User: I'm trying to understand how a binder handles a patch that is crowded with positive charge but also has small polar residues and a few acidic ones. Too few acids would leave the lysines and arginine unanswered, while a badly placed one could meet the target's own acids. The target is a BIG2 domain-containing protein from Actinomycetes, and the binder is an antibody Fv.
Target sequence: MRSDTESASTITVTGPKDPIAKGDHVTLTATGDQIGGDNTAPFTIPVADPASHVWTSSDPKVASVDRSTGALTAHRPGTVTVSVTSGGVTGSAQVVVQ
Starting HC and LC: VH: EVQLVQSGAEVKKPGASVKVSCKASGYTFTVGLMYWVRQAPGQGLEWIGEIAPPDGFANFNEKFKSRATLTVDTSTSTAYLELSSLRSEDTAVYYCARFSRDIYWGQGTLVTVSS VL: DIQMTQSPSSLSASVGDRVTITCKASQNVFNLVAWFQQKPGKAPKGLIRSTTTLLSGVPSRFSGSGSGTDFTLTISSLQPEDFATYYCQQEQDDPLTFGQGTKVEIK

Folding the sequences together gives this model.
């Protein structure tokens, strides 16, 4: 038996549209899309297995992210790529800190 | 009302360690950065480092990096600074400060290092 | 390290005077400067962040200006409660550094 809520083929990460400031917090979200399924709309990746959802920042000195929740804290000006990996699939977005 | 309440004054001998606590209230603890800053008697302010409460990521002044540890306990809304291998020149008031939209400081903790 | 140099080191002024304190960074810090007030025996208090943004509860007589390497804190009409030492801080790069302080004394 498999969990259909964990079957993402692509991952889209949604972060802040505008630059954020030092000390700001945002929680990034991830949505998955199933290739070949009847569902063509993006859906939120379930958190049923948090160990399979790993958030990372390309430069934690600029902006750090909680590996489980996607909660991001801005530290220093710069641009980072924030990624999530779930089930071997990775999505990402840029976050600008000014 | 935002409050940062620090632990009491400490007297230590050279070579010891000290752990200063900073209990936060009146805001969402996981929002903002927690700074640690010290002030030697009659001197200016010196940044030790900072920590992001949600993920525990810390940045340090290189001067302190080998001796300082920053931690948080989100269940008690408390941040900690531990400074090891104390010397007399570490005698100072140690402050926590929360940086977000606003900036709030704890009342300070005097750490005296003397033989 | 980015050095922050304040001028003057101390000043005396009368109630009602306009007071100006400057802070010069050794390298570009863009607008990433904060200002703090510290009264004897007390913790610092935040005044301004990001050069111009007044923090909550700070009287409107305080203002900040500048960019790049040159920054100014202004008190438009000095009050008796403004007797304190003032510090600038750059937030551009590690280690975060403070100016040496400017002591404001009321005549």
């Amino acid at each position: 038996m498999r969990s259909d809520t964990e079957s993402a083929s692509t991952i889209t990460v949604t972060g802040p549209k505008d630059p954020i400031a030092k000390g700001d917090h945002v929680t990034l979200t991830a949505t998955g899309d199933q290739i070949g399924g009847d569902n063509t709309a993006p859906f939120t990746i379930p958190v049923a297995d948090p160990a399979s959802h790993v958030w990372t920042s390309s430069d934690p000195k600029v902006a750090s992210v909680d590996r489980s929740t996607g909660a991001l804290t801005a530290h220093r000006p710069g641009t980072v790529t924030v990624s999530v990996t779930s089930g071997g699939v990775t999505g990402s977005a840029q976050v600008v800190v000014q | 009302e935002v409050q940062l309440v620090q632990s009491g004054a400490e007297v230590k001998k050279p070579g010891a360690s000290v752990k200063v606590s900073c209990k936060a209230s009146g805001y969402t603890f996981t929002v903002g950065l927690m700074y640690w800053v010290r002030q030697a008697p009659g001197q200016g302010l010196e940044w030790i480092g900072e920590i992001a409460p949600p993920d525990g990521f810390a940045n340090f002044n290189e001067k302190f990096k080998s001796r300082a540890t920053l931690t948080v306990d989100t269940s008690t809304s408390t941040a900690y600074l531990e400074l090891s291998s104390l010397r007399s020149e570490d005698t100072a008031v140690y402050y926590c400060a929360r940086f977000s939209r606003d900036i709030y400081w704890g009342q300070g903790t005097l750490v005296t290092v003397s033989s | 390290d980015i050095q922050m140099t304040q001028s003057p080191s101390s000043l005396s002024a009368s109630v009602g005077d306009r007071v100006t304190i400057t802070c010069k960074a050794s390298q570009n810090v863009f607008n990433l400067v904060a200002w703090f007030q510290q009264k004897p025996g007390k913790a610092p208090k935040g005044l301004i962040r990001s050069t111009t943004t007044l923090l909550s509860g700070v009287p409107s007589r305080f203002s900040g200006s500048g960019s790049g390497t040159d920054f100014t804190l202004t008190i438009s009409s000095l009050q008796p409660e403004d007797f304190a030492t003032y510090y600038c801080q750059q937030e551009q790069d590690d280690p975060l550094t403070f100016g040496q302080g400017t002591k404001v004394e009321i005549k």
What does the starting design do there?

Reply: Counting positions sequentially along each chain, HC E50 pairs with target R76 and hydrogen-bonds to H75, while LC E91 pairs with target K22 and LC D94 with K61 and R76. HC D55 sits among target S64, V65 and D66. HC L33 and Y35 cover K22, and HC F57 lies against P60, K61 and S64. The structures are computed, and so is every effect on binding, read from how a structure prediction model rates the interface; nothing here is measured, and whether any design really binds is unknown.

User: Start with a double mutant in HC: P to G at position 54 and N to G at position 59. P54 rests on target H25, and N59 only grazes K61, H75 and R76. What happens?

Reply: The pair is predicted to impair binding severely, so the incumbent stays. The model finds no dependable placement for either glycine. Both edits remove side chains, which may leave this loop with less to hold the target, but the mutant can't say which loss matters more.

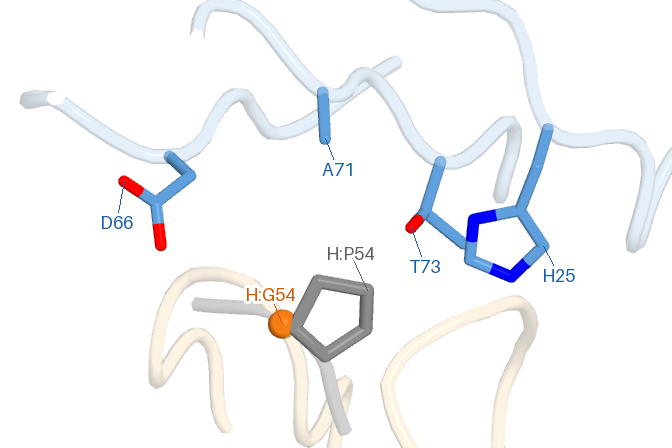
HC P54G, in orange over the old gray side chain, laid onto the earlier design's pose near target H25, D66, A71 and T73 in blue. Here and below, any dashes link polar atoms that lie close in one sampled model; only those that persist from model to model count as bonds in the text.

User: Next, HC D to L at position 55. The aspartate hydrogen-bonds to target S64 and to the backbone of V65, and also touches D66. Could a greasy residue of similar size do the job?

Reply: Computed binding goes down sharply, and the edit is dropped. L55 has no reliable modelled position. A likely reason is that leucine can't form the hydrogen bonds that aspartate makes to S64 and V65.

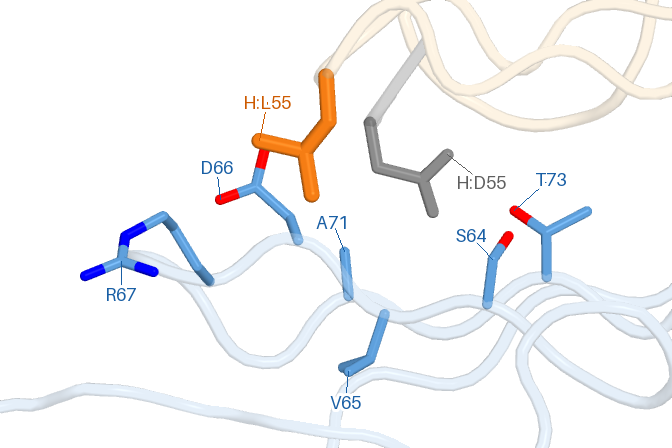
HC D55L laid onto the earlier design's pose, with target S64, V65, D66, R67, A71 and T73.

User: What about two edits in the first HC loop, L to H at position 33 and Y to N at position 35? L33 covers target K22, G23, T73 and H75; Y35 packs against K22 and hydrogen-bonds to it.

Reply: Together they are predicted to be very harmful, and the incumbent is unchanged. Neither new residue is placed with confidence. Swapping a greasy side chain and an aromatic one for more polar ones probably costs packing around K22, though the two effects can't be separated.

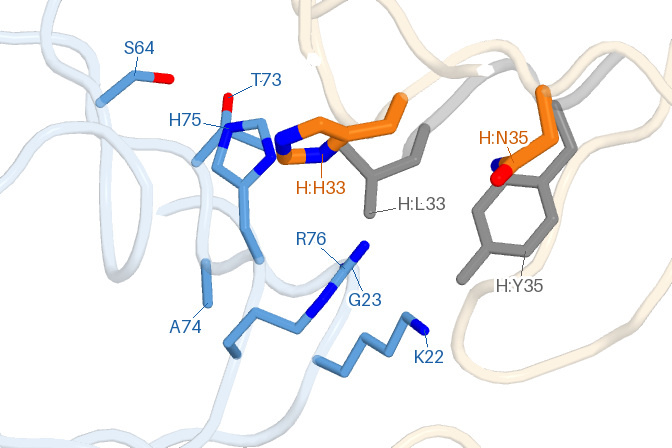
HC L33H and Y35N laid onto the earlier design's pose, with target K22, G23, S64, T73, A74, H75 and R76.

User: HC A52 is small and touches target T73. Would A to Y at position 52 reach more of the surface?

Reply: No, this mutant is predicted to impair binding by a wide margin, and A52 is kept. The tyrosine has no trustworthy contacts in the model. Its bulk may simply be too much for a spot where alanine already meets T73.

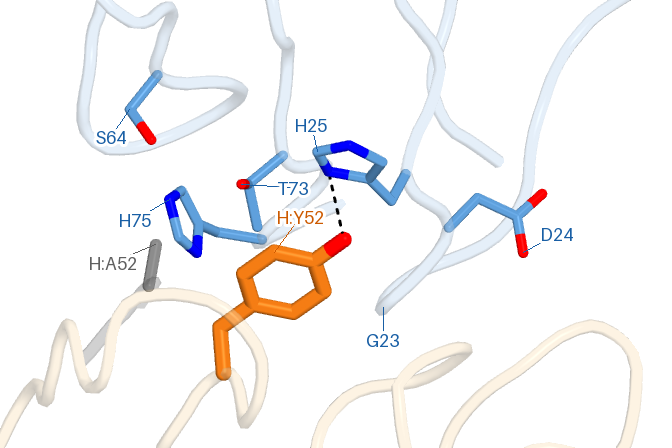
HC A52Y near target G23, D24, H25, S64, T73 and H75.

User: Back to position 54, now with P to S, combined with S to T at position 100 in HC. P54 still rests on target H25, and S100 just reaches G23.

Reply: Computed binding goes up by a large margin, and both edits are carried forward. S54 now hydrogen-bonds to target T73, while T100 lightly touches K22 and G23. The salt bridge from LC E91 to K22 disappears, so the gain comes despite that loss. The new hydroxyl at 54 plausibly helps by meeting a polar neighbour, but the edits came together and the credit stays shared.

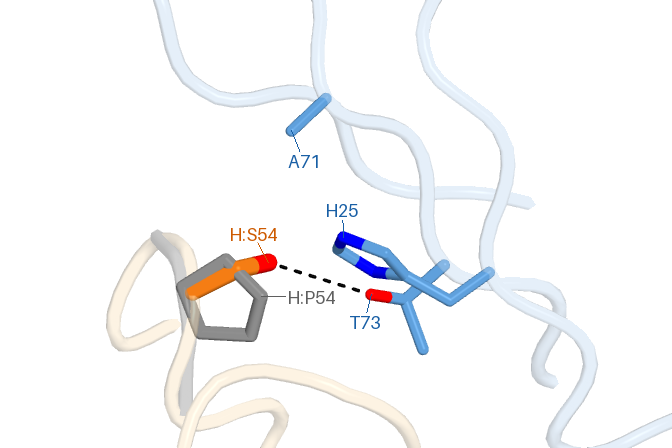
HC P54S near target H25, A71 and T73.

User: If a hydrogen bond to target T73 is useful, would S to D at position 54 of HC make a stronger one?

Reply: That mutant is predicted to be much worse than the incumbent, so S54 remains. D54 does hydrogen-bond to both H25 and T73. Elsewhere, however, HC E50 loses its hydrogen bond to H75, and D55 loses its packing on S64 and its bond to the V65 backbone. A second negative charge beside D55 may be what disturbs the neighbourhood.

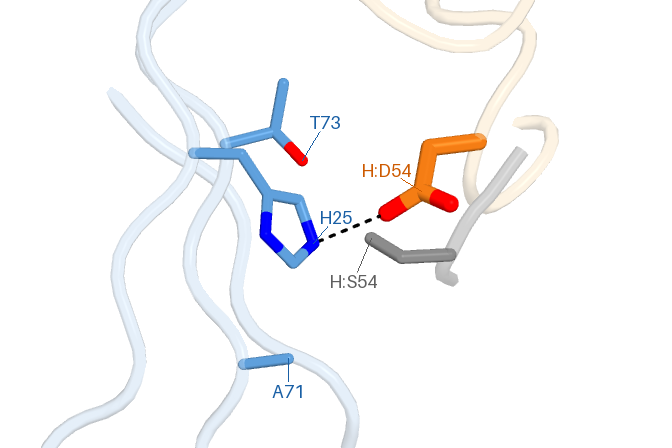
HC S54D near target H25, A71 and T73.

User: Now HC D to W at position 55. The incumbent's aspartate still bonds to target S64 and the V65 backbone and sits against D66. Might a large aromatic cover all three?

Reply: The edit is predicted to be strongly harmful, and D55 stays. W55 isn't held in any position the model trusts. Tryptophan is much larger and carries no negative charge, so it is probably a poor stand-in for a compact acid.

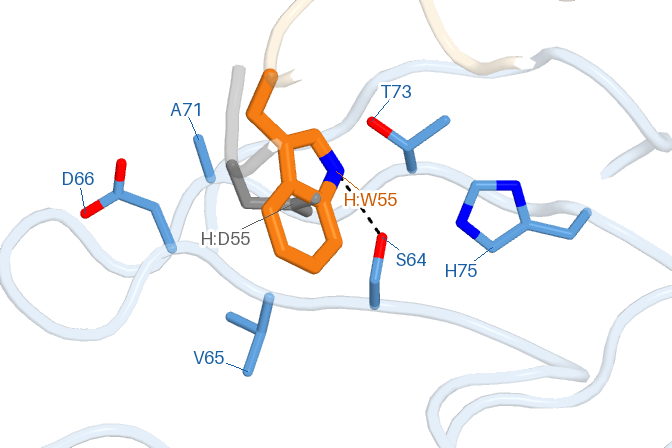
HC D55W near target S64, V65, D66, A71, T73 and H75.

User: Try two HC edits, G to S at position 32 and F to W at position 57. G32 skims target G23, H25 and T73, and F57 packs on P60, K61 and S64.

Reply: Predicted binding falls a long way, and neither edit is kept. Both new residues lack a settled placement. Each is bulkier than the one it replaces, so crowding is a reasonable guess, but the mutant doesn't show which edit does the damage.

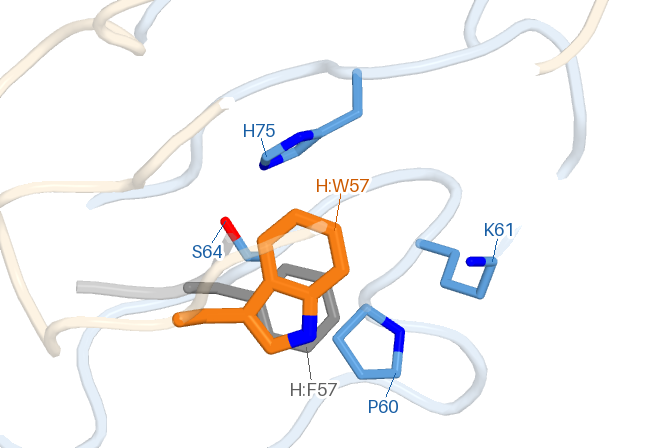
HC F57W laid onto the earlier design's pose, with target P60, K61, S64 and H75.

User: Then keep the charge: HC D to E at position 55. The aspartate's contacts are those with target S64, V65 and D66.

Reply: Even this conservative edit is predicted to impair binding greatly, and the incumbent holds. E55 still packs on S64, V65 and D66 and bonds to S64, but its other hydrogen bonds go to T73 and the T73 backbone instead of the V65 backbone. S54 loses its own bond to T73. The extra length of glutamate may be the trouble, although so many surviving contacts don't fully explain so large a drop.

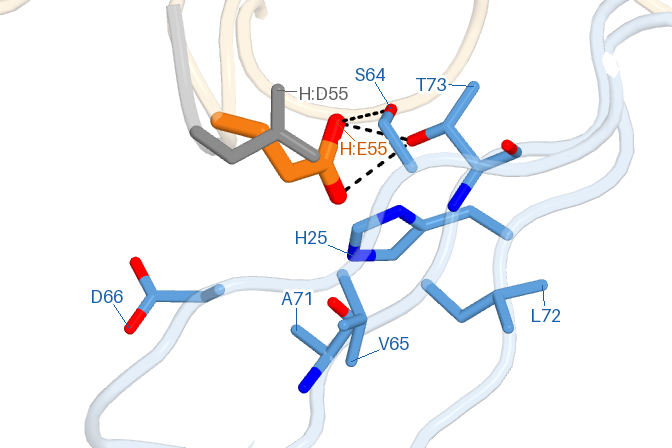
HC D55E near target H25, S64, V65, D66, A71, L72 and T73.

User: HC E50 now forms a salt bridge with target K22 and a hydrogen bond to H75. What does E to I at position 50 do?

Reply: It is predicted to be very damaging, and E50 stays. The isoleucine has no confident position against the target. Losing a negative charge opposite a lysine is the likely cost, since isoleucine can neither pair with K22 nor hydrogen-bond to H75.

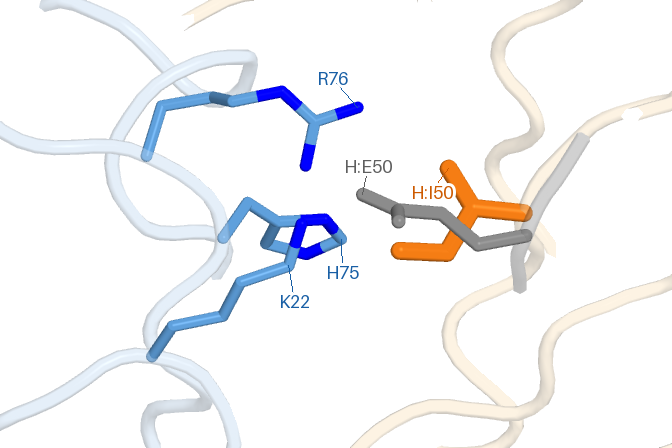
HC E50I laid onto the earlier design's pose, with target K22, H75 and R76.

User: How about F to L at position 99 of HC? The phenylalanine only grazes target K22 and G23.

Reply: This edit is predicted to improve binding, and L99 joins the incumbent. It packs properly on K22 and G23, and LC L96 also comes to rest on K22, while LC L32 gives up P77. The smaller, flexible leucine may fit this spot better than a rigid ring.

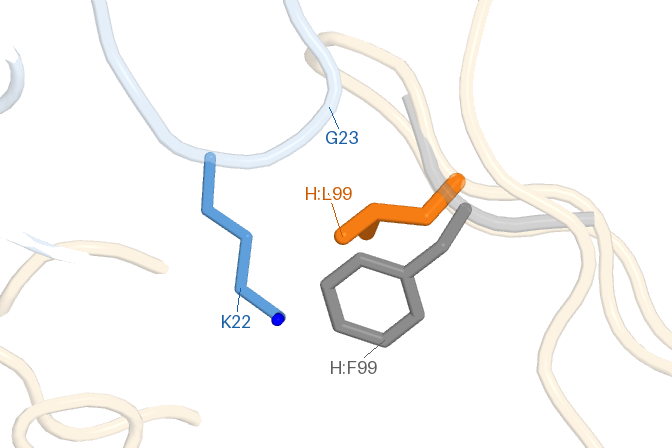
HC F99L near target K22 and G23.

User: Consider another HC pair, G to F at position 32 and R to S at position 101. G32 skims target G23, H25 and T73; R101 forms a salt bridge with D24.

Reply: Computed binding drops steeply, so both are rejected. Neither new residue keeps a stable contact. HC L33 comes off K22 and G23, and Y35 comes off K22, outweighing new contacts such as E50 with R76. The serine can't replace arginine's charge opposite D24, and the phenylalanine adds bulk; the blame can't be divided.

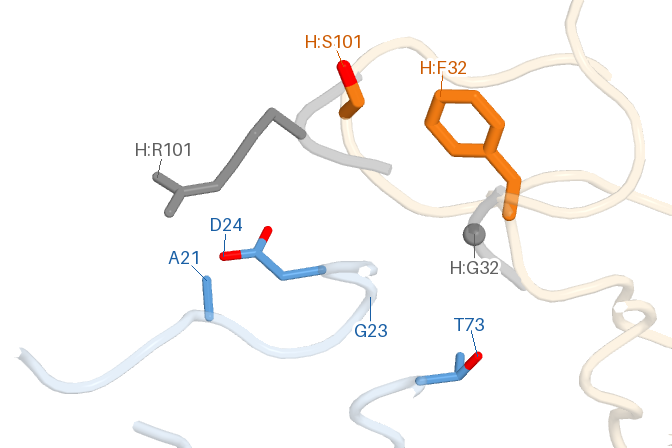
HC G32F and R101S near target A21, G23, D24 and T73.

User: Turning to LC, what do D to F at position 94 and L to I at position 96 do together? D94 forms a salt bridge with target R76, and L96 packs on K22.

Reply: The mutant is predicted to be helpful, and both edits are carried forward. F94 packs on H75 and R76, while I96 only brushes K22. HC L99 loses G23, and HC K65 no longer sits close to the like-charged K61. An aromatic face against H75 and R76 may repay the lost salt bridge, though I96 arrived at the same time.

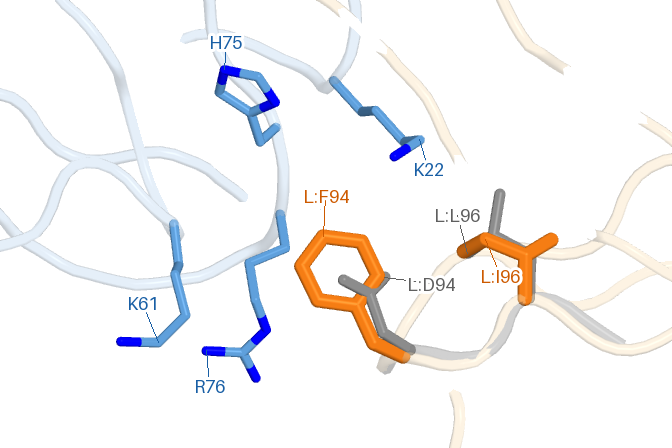
LC D94F and L96I near target K22, K61, H75 and R76.

User: Next, HC S to G at position 54 with N to S at position 59. S54 bonds to target T73; N59 now packs on K61 and hydrogen-bonds to its backbone and to H75.

Reply: This pair is predicted to be harmful, plainly though not drastically, and the incumbent is retained. G54 has only a faint touch on D66, S59 barely reaches K61, and HC K65 is again near K61. Shorter side chains at both positions probably give up the polar contacts, with neither edit isolated.

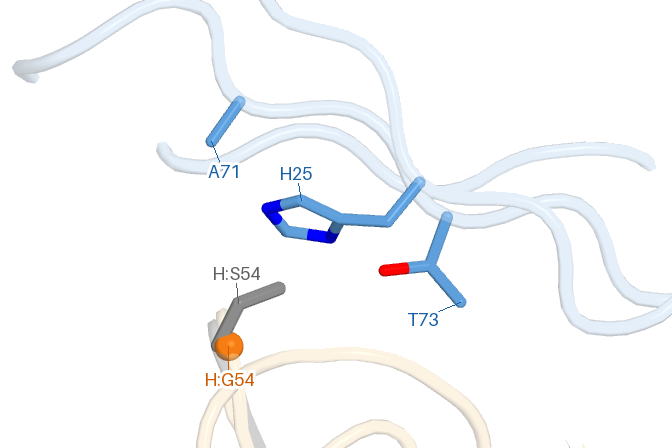
HC S54G near target H25, A71 and T73.

User: Does E at position 55 of HC fare better if position 52 is trimmed as well, with A to G? A52 touches target T73, and D55 holds S64, V65 and D66.

Reply: It doesn't: computed binding again goes far down, and both edits are discarded. E55 bonds to S64, T73 and H75 but leaves V65, G52 only nears H75, and S54 loses T73 once more. D to E at position 55 was already very harmful alone, so this mutant reveals little about G52.

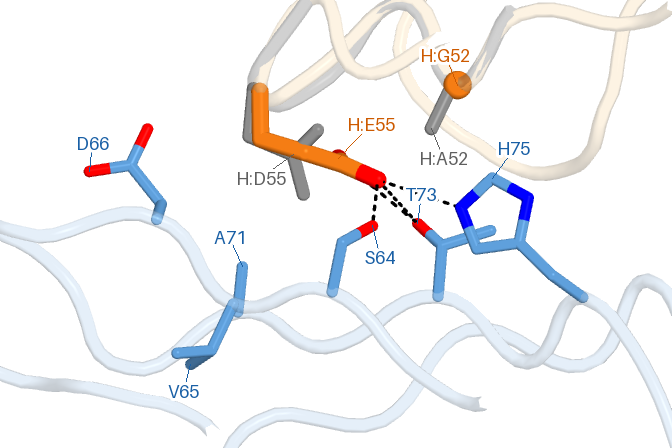
HC D55E and A52G near target S64, V65, D66, A71, T73 and H75.

User: And HC D to I at position 55, again giving up the aspartate's bonds to target S64 and V65?

Reply: It is predicted to weaken binding badly, so D55 survives. I55 packs only on D66, and N59 loses K61. Y35 gains a bond to K22 and R101 touches A21, but these don't compensate. Isoleucine can't supply the missing hydrogen bonds, which is the simplest explanation.

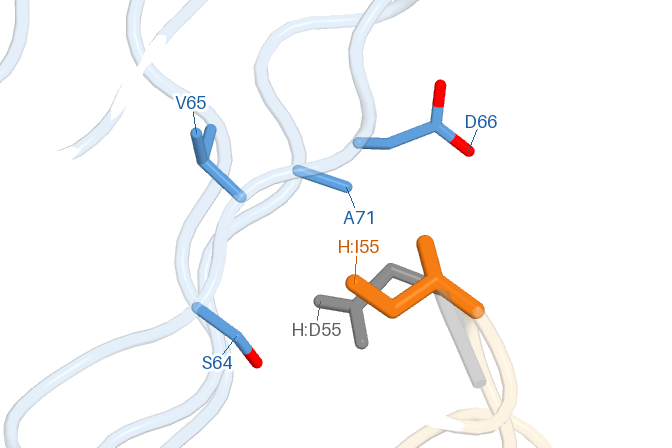
HC D55I near target S64, V65, D66 and A71.

User: Does LC position 94 need a ring, or just something greasy? Try F to L there, where F94 packs on target H75 and R76.

Reply: The prediction favors the ring: the leucine mutant is far worse, and F94 stays. L94 has no dependable placement. Leucine is greasy too but not aromatic, so the ring itself probably matters against H75 and R76.

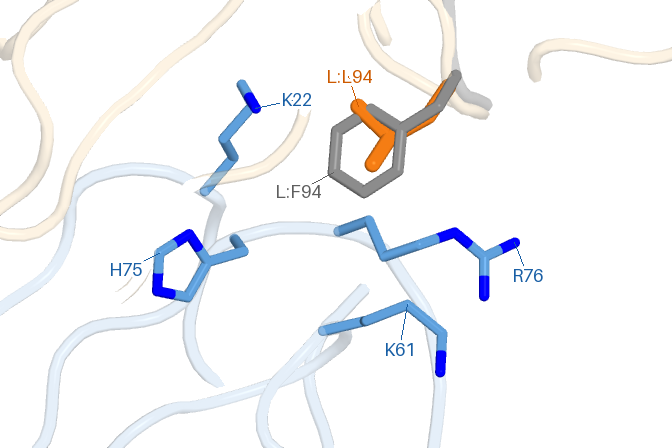
LC F94L laid onto the earlier design's pose, with target K22, K61, H75 and R76.

User: So which design stands at the end?

Reply: The overall best carries HC P54S, S100T and F99L with LC D94F and L96I, and its predicted binding is far better than the start's.
Final HC and LC: VH: EVQLVQSGAEVKKPGASVKVSCKASGYTFTVGLMYWVRQAPGQGLEWIGEIAPSDGFANFNEKFKSRATLTVDTSTSTAYLELSSLRSEDTAVYYCARLTRDIYWGQGTLVTVSS VL: DIQMTQSPSSLSASVGDRVTITCKASQNVFNLVAWFQQKPGKAPKGLIRSTTTLLSGVPSRFSGSGSGTDFTLTISSLQPEDFATYYCQQEQDFPITFGQGTKVEIK

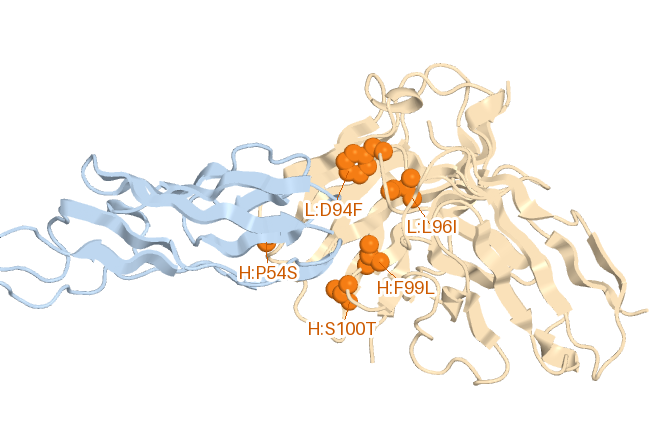
The whole final complex, with the target in pale blue, the binder in pale orange, and the side chains that differ from the start as orange spheres.

User: What, then, does this target want from a binder?

Reply: The predictions favor a few well-placed acids framed by close packing. HC position 55 wants aspartate specifically, for target S64 and V65: leucine, tryptophan and isoleucine all fail, and so does the longer glutamate. HC position 50 wants an acid facing K22 and H75. Position 54 seems to suit a small hydroxyl near T73, whereas aspartate there is harmful; glycine also loses out, but only in pairs with edits at 59, where asparagine looks worth keeping.

For packing, the predictions favor leucine over phenylalanine at HC 99, beside K22, and phenylalanine over leucine at LC 94, against H75 and R76. Alanine at HC 52 touches T73, and a tyrosine there is best avoided. Keeping HC L33, Y35, G32, F57 and R101 also looks prudent, but those were changed only in pairs, so their separate roles remain uncertain.